Antibody mutations against a Streptomyces B12 binding domain protein

The antibody Fv described here covered two helical stretches of a B12 binding domain protein from Streptomyces, along with neighboring loops and part of the N-terminal segment. All structures and rankings were predicted by computation, and none was measured in an experiment.

Target sequence: MQELPLISGPDPARELDALFVNAPLRDYEQRPRTNDYTLPVLGMAYIATYAQQAGFNVGIIDAEAHGLGIAATAKLVNTARPRWAAMNLLAPTYEMSARIATALDPGIALMVGGHHAKAMPDRVLADPRMANLRALVLGEGELRRV

Starting antibody: VH: EVQLQESGPSLVKPSQTLSLTCSVTGDSVTSGFWSWIRKFPGNKLEYMGYIYGGDDTVYHPSLKSRISITRDTSKNQYYLQLNSVTTEDTATYYCARSYIGYWGQGTSVTVSS VL: DIVLTQSPATLSVTPGDSVSLSCRASQSVLSVLHWYQQKSHESPRLLIKYASQSLSGIPSRFSGSGSGTDFTLSINSVETEDFGMYFCQQALGEIDTFGGGTKLEIK

Predicted complex (target, then binder):
């Protein structure tokens, strides 16, 4: 069986600048995935490639594609020790993303974007599970530092 | 720098409850993964369980019926409670901040009449 | 439960030797496997994360390799401070598990 990489892209000899996390649709530690269908993460892959071309050492965790639950996803991010974790906040995955965020080590800065962050930025900023939040991407180059 | 220190009894009688405290400095127990791990005589390590996120817990299946891991954020402490102990529970108990390499010094617990 | 089997149980070596320690998983853990060192009367120390990723403050003579079910910790030119116990840990499963350990001792 060919193994899929858990963290795609980074140069292991360098410090990890950012780790882009595609949150799962549900907590697969409670109910394991029973099919291979997943939603693609094309937007996140484009952003990670652009950051790589700009000289940053970056990687991607596709927790949804690997069927990872909340604890498994947060463990991977914490063990990888990136300077930044980045998540695209979407309505179907917001609760999973928030639960992952609250489990991150405090030394990891969190950046969030996506439709939910654009639509409800004050609600995201007020969420106590987002204690590591340091940047909110509001679209089209707009960045709100926290 | 994160420091963890275990405290609690070194001797517990069979059928009683083992209660241990992990005191944490240099980091907050409100986020991340906070674990209890034990080392049996003979150098076998067992990952007992952890608390994370919003007080979610995961326990080793063999312990699930008698283990509880909790935390008190105001004291920056987290706790192990192991009910109905037997001599098989004699071990060195460690608290640990999982996946970043910070472990307590360990506390030796003997279960004996 | 994911069972990790470490071999050999004991390695007796002379300082300066290069050694390899094996860890085998009962099912794939992808690359979510970590290596620890524990010396007498000390707490475990994380040496290698994610099968092969080095850590700040760990001597470069330690390296890791493997994926799936077969993993190796290599120590290039063992030094006297390297003697002690070595454990692998998987962190992919519902609950983490440890291998039984390899004791590295002086010949």
């Amino acid at each position: 069986m060919q193994e899929l990489p858990l963290i795609s892209g980074p140069d292991p000899a360098r410090e990890l600048d950012a780790l882009f996390v595609n949150a799962p649709l549900r907590d697969y530690e409670q109910r394991p995935r029973t099919n291979d269908y997943t939603l693609p993460v094309l937007g996140m892959a484009y952003i990670a490639t652009y950051a790589q071309q700009a000289g940053f050492n970056v990687g991607i965790i596709d927790a949804e594609a690997h069927g990872l639950g909340i604890a498994a996803t947060a463990k991977l991010v914490n063990t990888a020790r990136p300077r930044w974790a980045a998540m695209n906040l979407l309505a179907p995955t917001y609760e999973m993303s928030a639960r992952i965020a609250t489990a991150l080590d405090p030394g990891i800065a969190l950046m969030v974007g996506g439709h939910h962050a654009k639509a409800m930025p004050d609600r995201v900023l007020a969420d106590p599970r987002m204690a590591n939040l340091r940047a909110l991407v509001l679209g089209e180059g707009e960045l709100r530092r926290v | 720098e994160v420091q963890l220190q275990e405290s609690g009894p070194s001797l517990v009688k069979p059928s009683q409850t083992l209660s241990l405290t992990c005191s944490v400095t240099g980091d907050s127990v409100t986020s991340g993964f906070w674990s209890w791990i034990r080392k049996f005589p003979g150098n076998k390590l067992e990952y007992m369980g952890y608390i994370y996120g919003g007080d979610d817990t995961v326990y080793h299946p063999s312990l699930k019926s008698r283990i509880s891991i909790t935390r008190d954020t105001s004291k920056n402490q987290y706790y192990l409670q192991l009910n109905s102990v037997t001599t098989e529970d004699t071990a060195t108990y460690y608290c640990a901040r999982s996946y970043i390499g910070y472990w307590g010094q360990g506390t030796s617990v003997t279960v004996s009449s | 439960d994911i069972v990790l089997t470490q071999s050999p149980a004991t390695l007796s070596v002379t300082p300066g030797d290069s050694v390899s320690l094996s860890c085998r998983a009962s099912q794939s853990v992808l690359s979510v496997l970590h290596w620890y060192q524990q010396k007498s009367h000390e707490s475990p120390r994380l040496l290698i994360k994610y099968a092969s990723q080095s850590l700040s403050g760990i001597p470069s003579r330690f390296s890791g390799s493997g994926s799936g079910t077969d993993f190796t910790l290599s120590i290039n030119s063992v030094e006297t401070e390297d003697f002690g116990m070595y454990f692998c840990q998987q962190a992919l499963g519902e609950i983490d598990t440890f291998g039984g350990g390899t004791k590295l001792e002086i010949k």

Residues are numbered sequentially along each chain, not by an antibody scheme. At the start, the heavy chain lay over target A71, A74, K75 and A103 and reached out to R99 and D105. The light chain covered target E3, L6, L76 and T79, and also met K75. A script chose the mutations, and each variant was compared with the parent sequence, meaning the best design up to that point.

The first variant carried heavy-chain F33->M + Y52->E. F33 in CDR-H1 had rested on target A71, A74, K75 and A103, and Y52 in CDR-H2 on A71. It ranked far lower than the parent sequence, and no reliable binding mode was predicted. Removing both rings and bringing a charge to the alanine-rich patch may have been costly, though the two effects could not be separated.

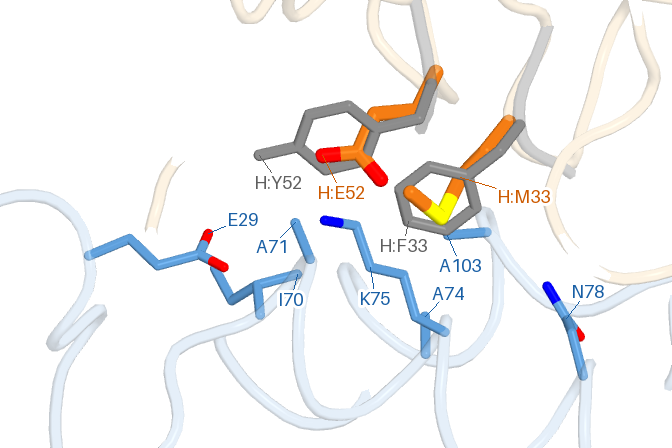
Heavy-chain F33->M + Y52->E overlaid on the parent's pose near target A71, A74, K75 and A103, with old side chains gray, new ones orange and target residues blue. Each close-up shows one of several predicted models, with close polar atoms joined by dashes; the text counts only contacts that most of the models share.

Heavy-chain S31->L + light-chain K49->H came next. S31 in CDR-H1 had only grazed target T102, L104 and P106, while K49, a framework residue, lay against T79 and hydrogen-bonded to its backbone. The pair ranked lower, with an uncertain placement on the target. Histidine may have been too short to reach that backbone, but the leucine could also have contributed.

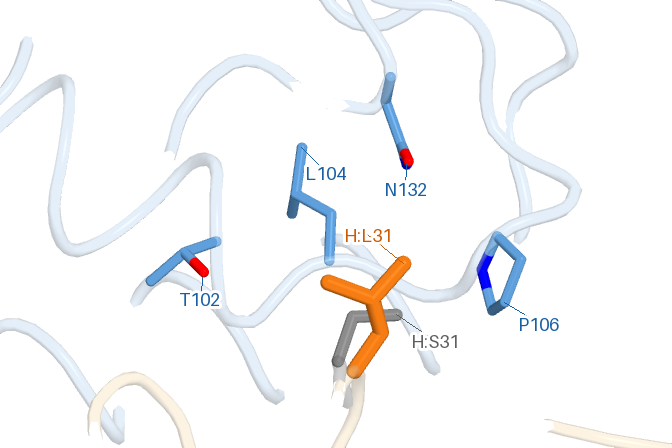
Heavy-chain S31->L beside target T102, L104, P106 and N132.

Heavy-chain G32->L altered a CDR-H1 glycine whose backbone had hydrogen-bonded to that of target A103. On its own, it ranked far lower, and the complex could not be modelled with confidence. A branched, nonpolar side chain may have fitted poorly next to the target's backbone and the charged D105.

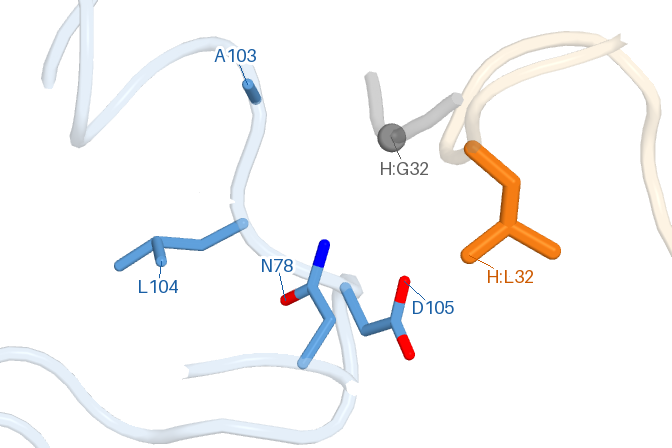
Heavy-chain G32->L near target N78, A103, L104 and D105.

In heavy-chain G53->Y + light-chain D96->M, the CDR-H2 glycine had been in marginal contact with target T102 and A103, and the CDR-L3 aspartate had formed a salt bridge with K75. The ranking fell far lower, and no dependable pose emerged. Methionine cannot pair with the lysine's charge, and tyrosine may have crowded the helix. Either could have been responsible.

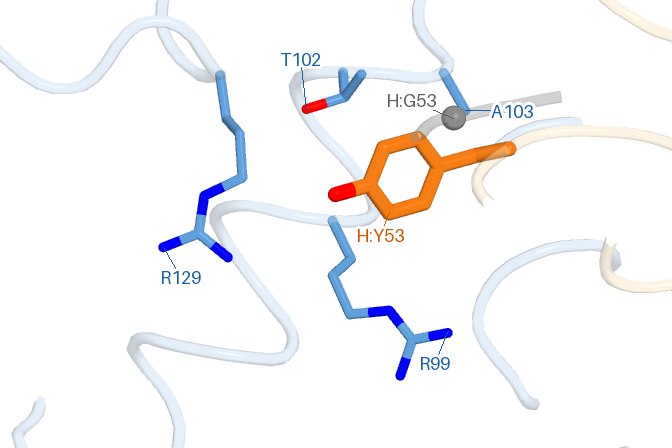
Heavy-chain G53->Y near target R99, T102, A103 and R129.

Heavy-chain D56->E lengthened a CDR-H2 residue that had formed a salt bridge with target R99. This variant ranked higher and became the parent sequence. Glutamate kept the salt bridge, while the backbone hydrogen bond between heavy-chain G32 and target A103 disappeared. The extra reach may have eased the pairing with arginine, but the contacts showed no clear reason for the gain.

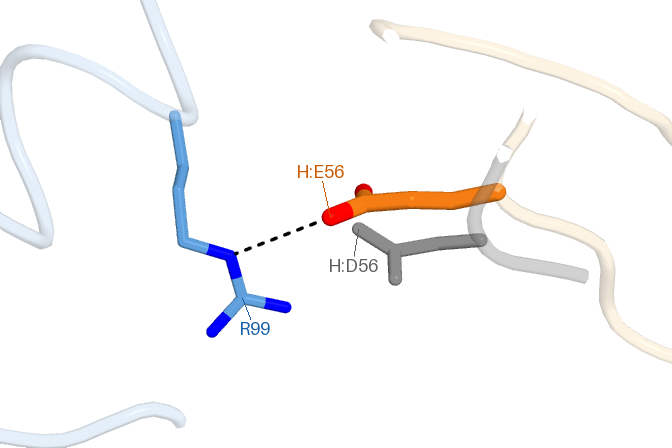
Heavy-chain D56->E with target R99.

The next variant combined heavy-chain D27->T + Y52->D + light-chain L92->Y. Heavy-chain D27 had skimmed target P106, Y52 had packed against A103, and L92 in CDR-L3 had only brushed E29, L68 and A72. It ranked about level with the parent sequence and was set aside. Y92 settled against target L68, whereas T27 and D52 made little contact. Heavy-chain G32 and G54 gained backbone hydrogen bonds to target L104 and T102, but E56 lost its salt bridge and Y99 its hydrogen bond to K75. Gains and losses may have cancelled.

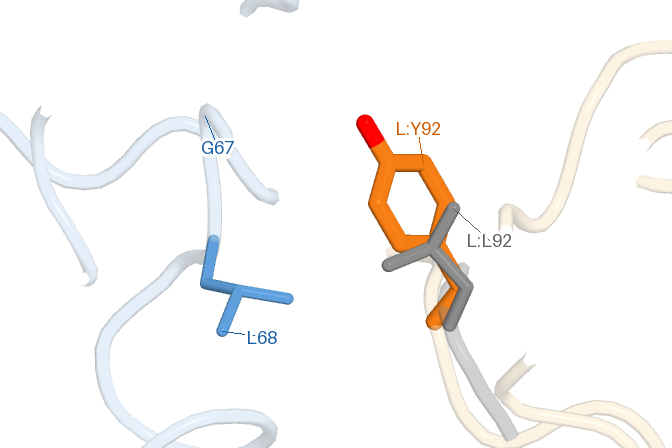
Light-chain L92->Y beside target G67 and L68.

Light-chain E94->N removed a charge from CDR-L3, where glutamate had lain just within reach of target E29 and Q30. The ranking was essentially unchanged, so the parent sequence stayed. N94 packed against E29, and light-chain Y50 gained a hydrogen bond to the backbone of target L76. Taking an acid away from a nearby acid apparently brought little benefit here.

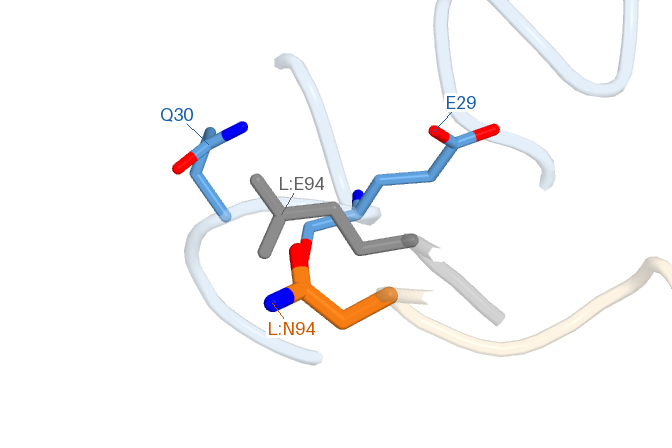
Light-chain E94->N near target E29 and Q30.

Heavy-chain S31->R + F33->E + light-chain G93->E followed. S31 had sat loosely by target T102 and L104 to P106, F33 had covered A71, A74, K75 and A103, and G93 in CDR-L3 had grazed E29 and K75. This combination ranked far lower and could not be placed reliably. A carboxylate against the alanines was a plausible cause, as was another near target E29, but neither was tested alone.

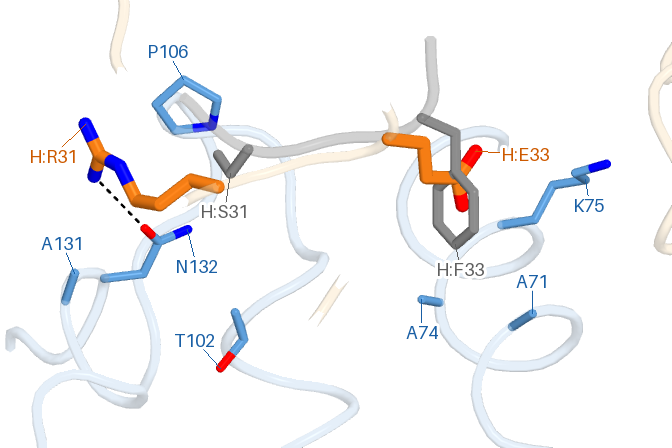
Heavy-chain F33->E + S31->R with target A71, A74, K75, T102, P106 and N132.

Heavy-chain S31->R appeared again in S31->R + light-chain E94->D. Both old residues had made only faint contact, S31 around target T102 to P106 and E94 with E29 and Q30. The variant ranked higher, and both mutations entered the parent sequence. R31 hydrogen-bonded to target N132 and the backbone of T102 and L104, and lay against P106. The backbone of D94 hydrogen-bonded to K75, and light-chain V32 and Y50 added packing on target L76 and I7. Arginine's length and hydrogen-bond donors probably suited the exposed backbone, although the credit belonged to the pair.

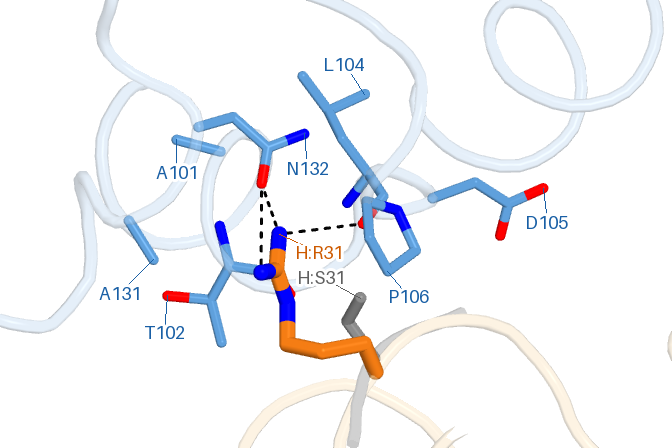
Heavy-chain S31->R among target T102, L104, D105, P106 and N132.

Heavy-chain F33->S + Y52->F + light-chain L30->I changed three packing residues. F33 had covered the patch around target A74 and K75, Y52 had touched A71 and A103, and L30 in CDR-L1 had rested on E3, L6 and H66. The result ranked far lower, with no trustworthy model of the complex. Small, polar serine was the most drastic substitution and may have left the patch uncovered, though the other two could not be excluded.

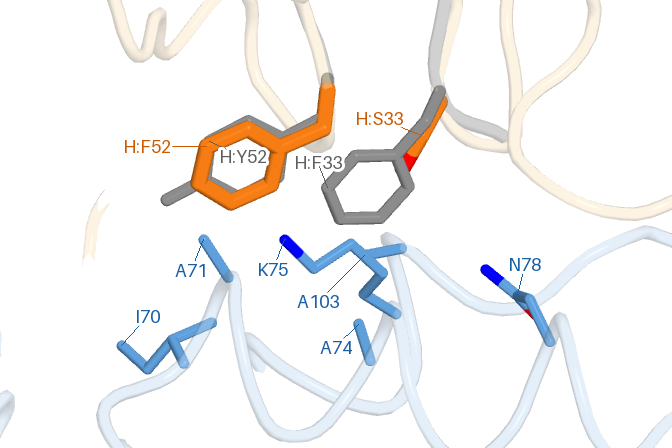
Heavy-chain F33->S + Y52->F near target I70, A71, A74, K75 and A103.

Heavy-chain G32->R returned to the glycine that by then only skirted target A103, L104 and D105. It ranked about the same and was not kept. R32 formed a salt bridge with D105 and packed on P106, but heavy-chain R97 lost its own bridge to D105. Heavy-chain I100 also left target R81, and light-chain G93 lost a backbone hydrogen bond to K75. One arginine seemed to have replaced another. Since this long residue was tolerated, the earlier result with leucine probably reflected shape or polarity more than size, or the different parent sequence.

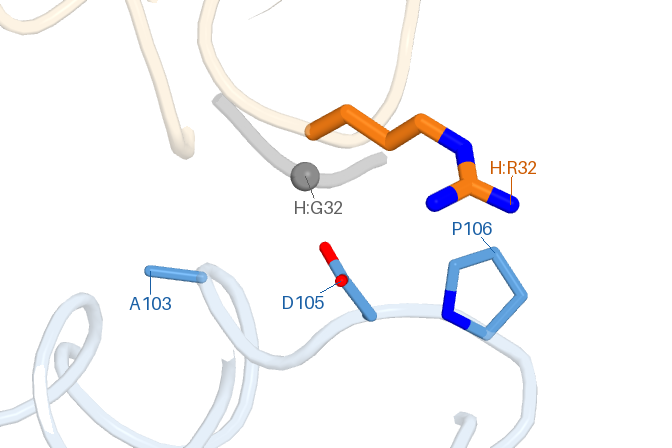
Heavy-chain G32->R with target A103, D105 and P106.

Heavy-chain Y52->P + Y99->H replaced the tyrosine on target A71 and A103 and the CDR-H3 tyrosine on K75 and T79. The variant ranked far lower, and its binding mode was unresolved. Proline may have distorted CDR-H2, or the smaller histidine may have covered the helix less well.

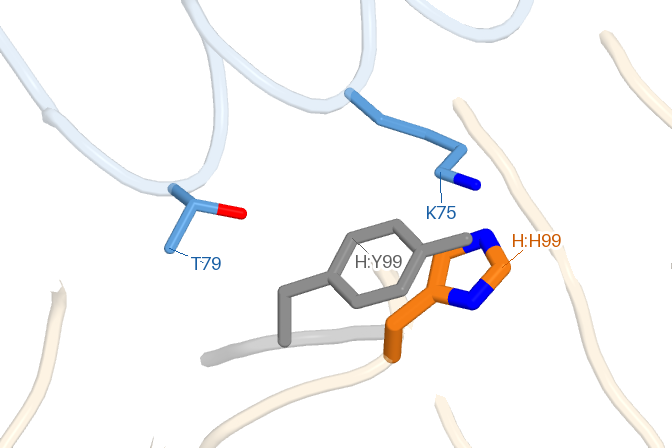
Heavy-chain Y99->H overlaid on the parent's pose beside target K75 and T79.

Heavy-chain G53->A + light-chain V32->T + G93->T was tried next. G53 had made scant contact with target T102 and A103, V32 in CDR-L1 had packed on L6 and L76, and the backbone of G93 had hydrogen-bonded to K75. This set ranked higher and was carried forward. A53 packed on T102 and A103, T32 kept valine's contacts, and T93 touched the target only lightly. Light-chain L92 gained packing on target L68, and D94 gained a backbone hydrogen bond to E29 while coming close to the like-charged target D27. Alanine's methyl may have filled a small gap, but no mutation was isolated.

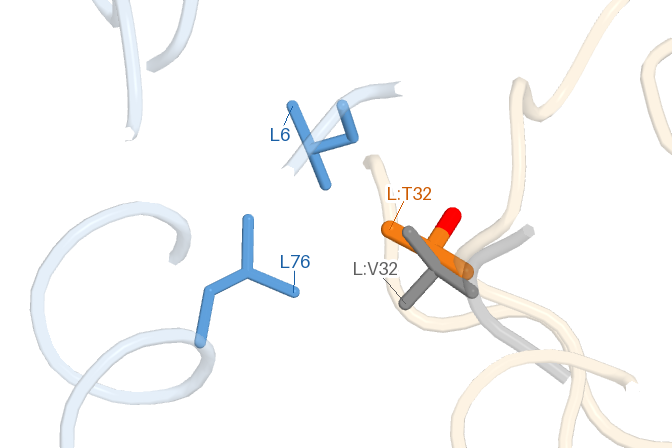
Light-chain V32->T against target L6 and L76.

Light-chain K49->Y replaced the framework lysine that had hydrogen-bonded to the backbone of target T79. This single mutation ranked far lower. The tyrosine packed on L76 and T79 without making that bond. Heavy-chain R31 also lost its bond to target L104 and approached the like-charged R134, and Y99 lost packing on N78 and T79. Together with the histidine variant, this suggested that the site preferred a long, flexible hydrogen-bond donor to a ring.

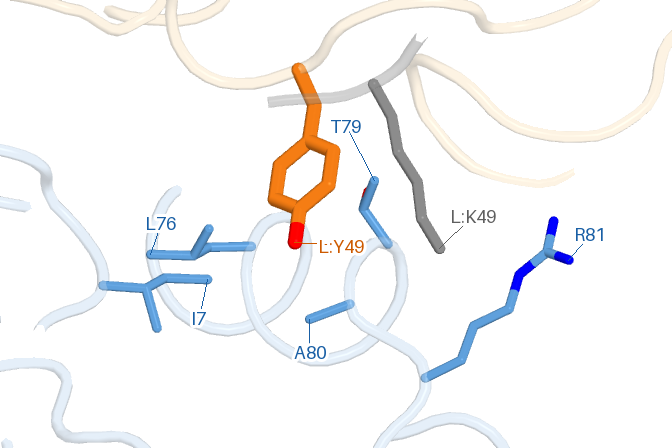
Light-chain K49->Y near target I7, L76, T79, A80 and R81.

In heavy-chain F33->V + Y52->F + light-chain S31->D, the old F33 had spanned target A71, A74, K75 and A103, Y52 had touched A71 and A103, and light-chain S31 had grazed L6 and I7. The variant ranked roughly even, leaving the parent sequence in place. V33 packed only on K75, while F52 covered I70, A71 and A103. D31 lay against target P5 and hydrogen-bonded to the backbone of L6. These additions may have offset the smaller valine and the loss of heavy-chain hydrogen bonds from R31 to target L104 and from Y99 to D105.

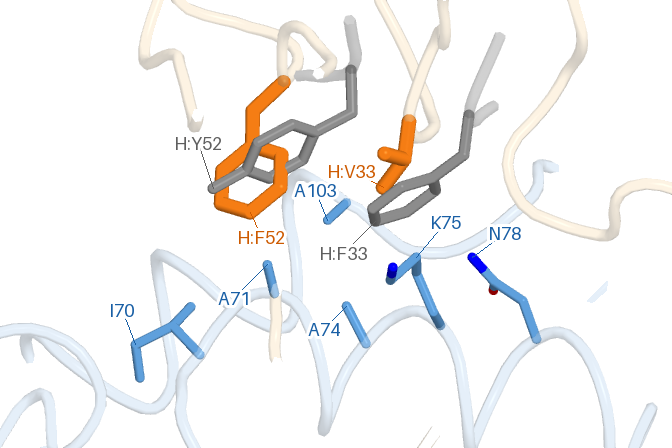
Heavy-chain F33->V + Y52->F near target I70, A71, A74, K75 and A103.

The best design overall carried heavy-chain S31->R + G53->A + D56->E + light-chain V32->T + G93->T + E94->D. It ranked far higher than the starting antibody, and its interface was predicted with moderate confidence.

Final antibody: VH: EVQLQESGPSLVKPSQTLSLTCSVTGDSVTRGFWSWIRKFPGNKLEYMGYIYAGDETVYHPSLKSRISITRDTSKNQYYLQLNSVTTEDTATYYCARSYIGYWGQGTSVTVSS VL: DIVLTQSPATLSVTPGDSVSLSCRASQSVLSTLHWYQQKSHESPRLLIKYASQSLSGIPSRFSGSGSGTDFTLSINSVETEDFGMYFCQQALTDIDTFGGGTKLEIK

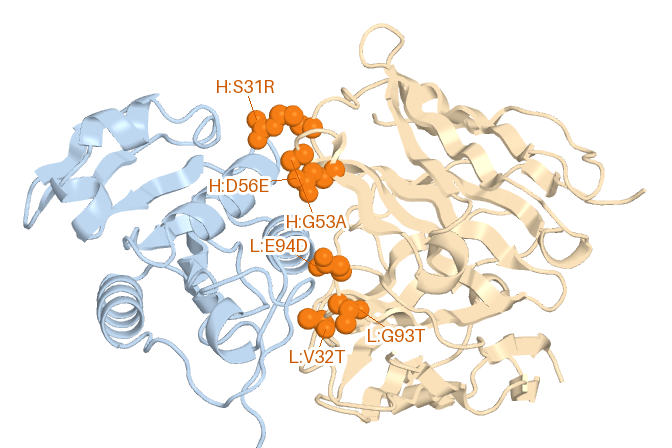
The whole final complex, with the target pale blue, the antibody pale orange and side chains that differ from the start as orange spheres.

The predictions favored nonpolar cover over target A71, A74, K75 and A103, supplied by heavy-chain F33, Y50 and Y52. Variants with methionine, glutamate or serine at heavy-chain 33 all ranked far lower, while valine was tolerated, always alongside other mutations. Heavy-chain Y99 and light-chain L30, T32 and Y50 extended the packing across target T79, L6 and L76.

Around that core, the preferred designs had long donors for the target's backbone: light-chain K49 at T79 and heavy-chain R31 at L104. They kept light-chain D96 paired with target K75 and heavy-chain R97 with D105, and had a small residue at heavy-chain 53. Glutamate outranked aspartate at heavy-chain 56, although its salt bridge was not among the final contacts. The clearest things to avoid, each shown by a single mutation, were tyrosine at light-chain 49 and leucine at heavy-chain 32. A second arginine aimed at target D105 offered no predicted gain.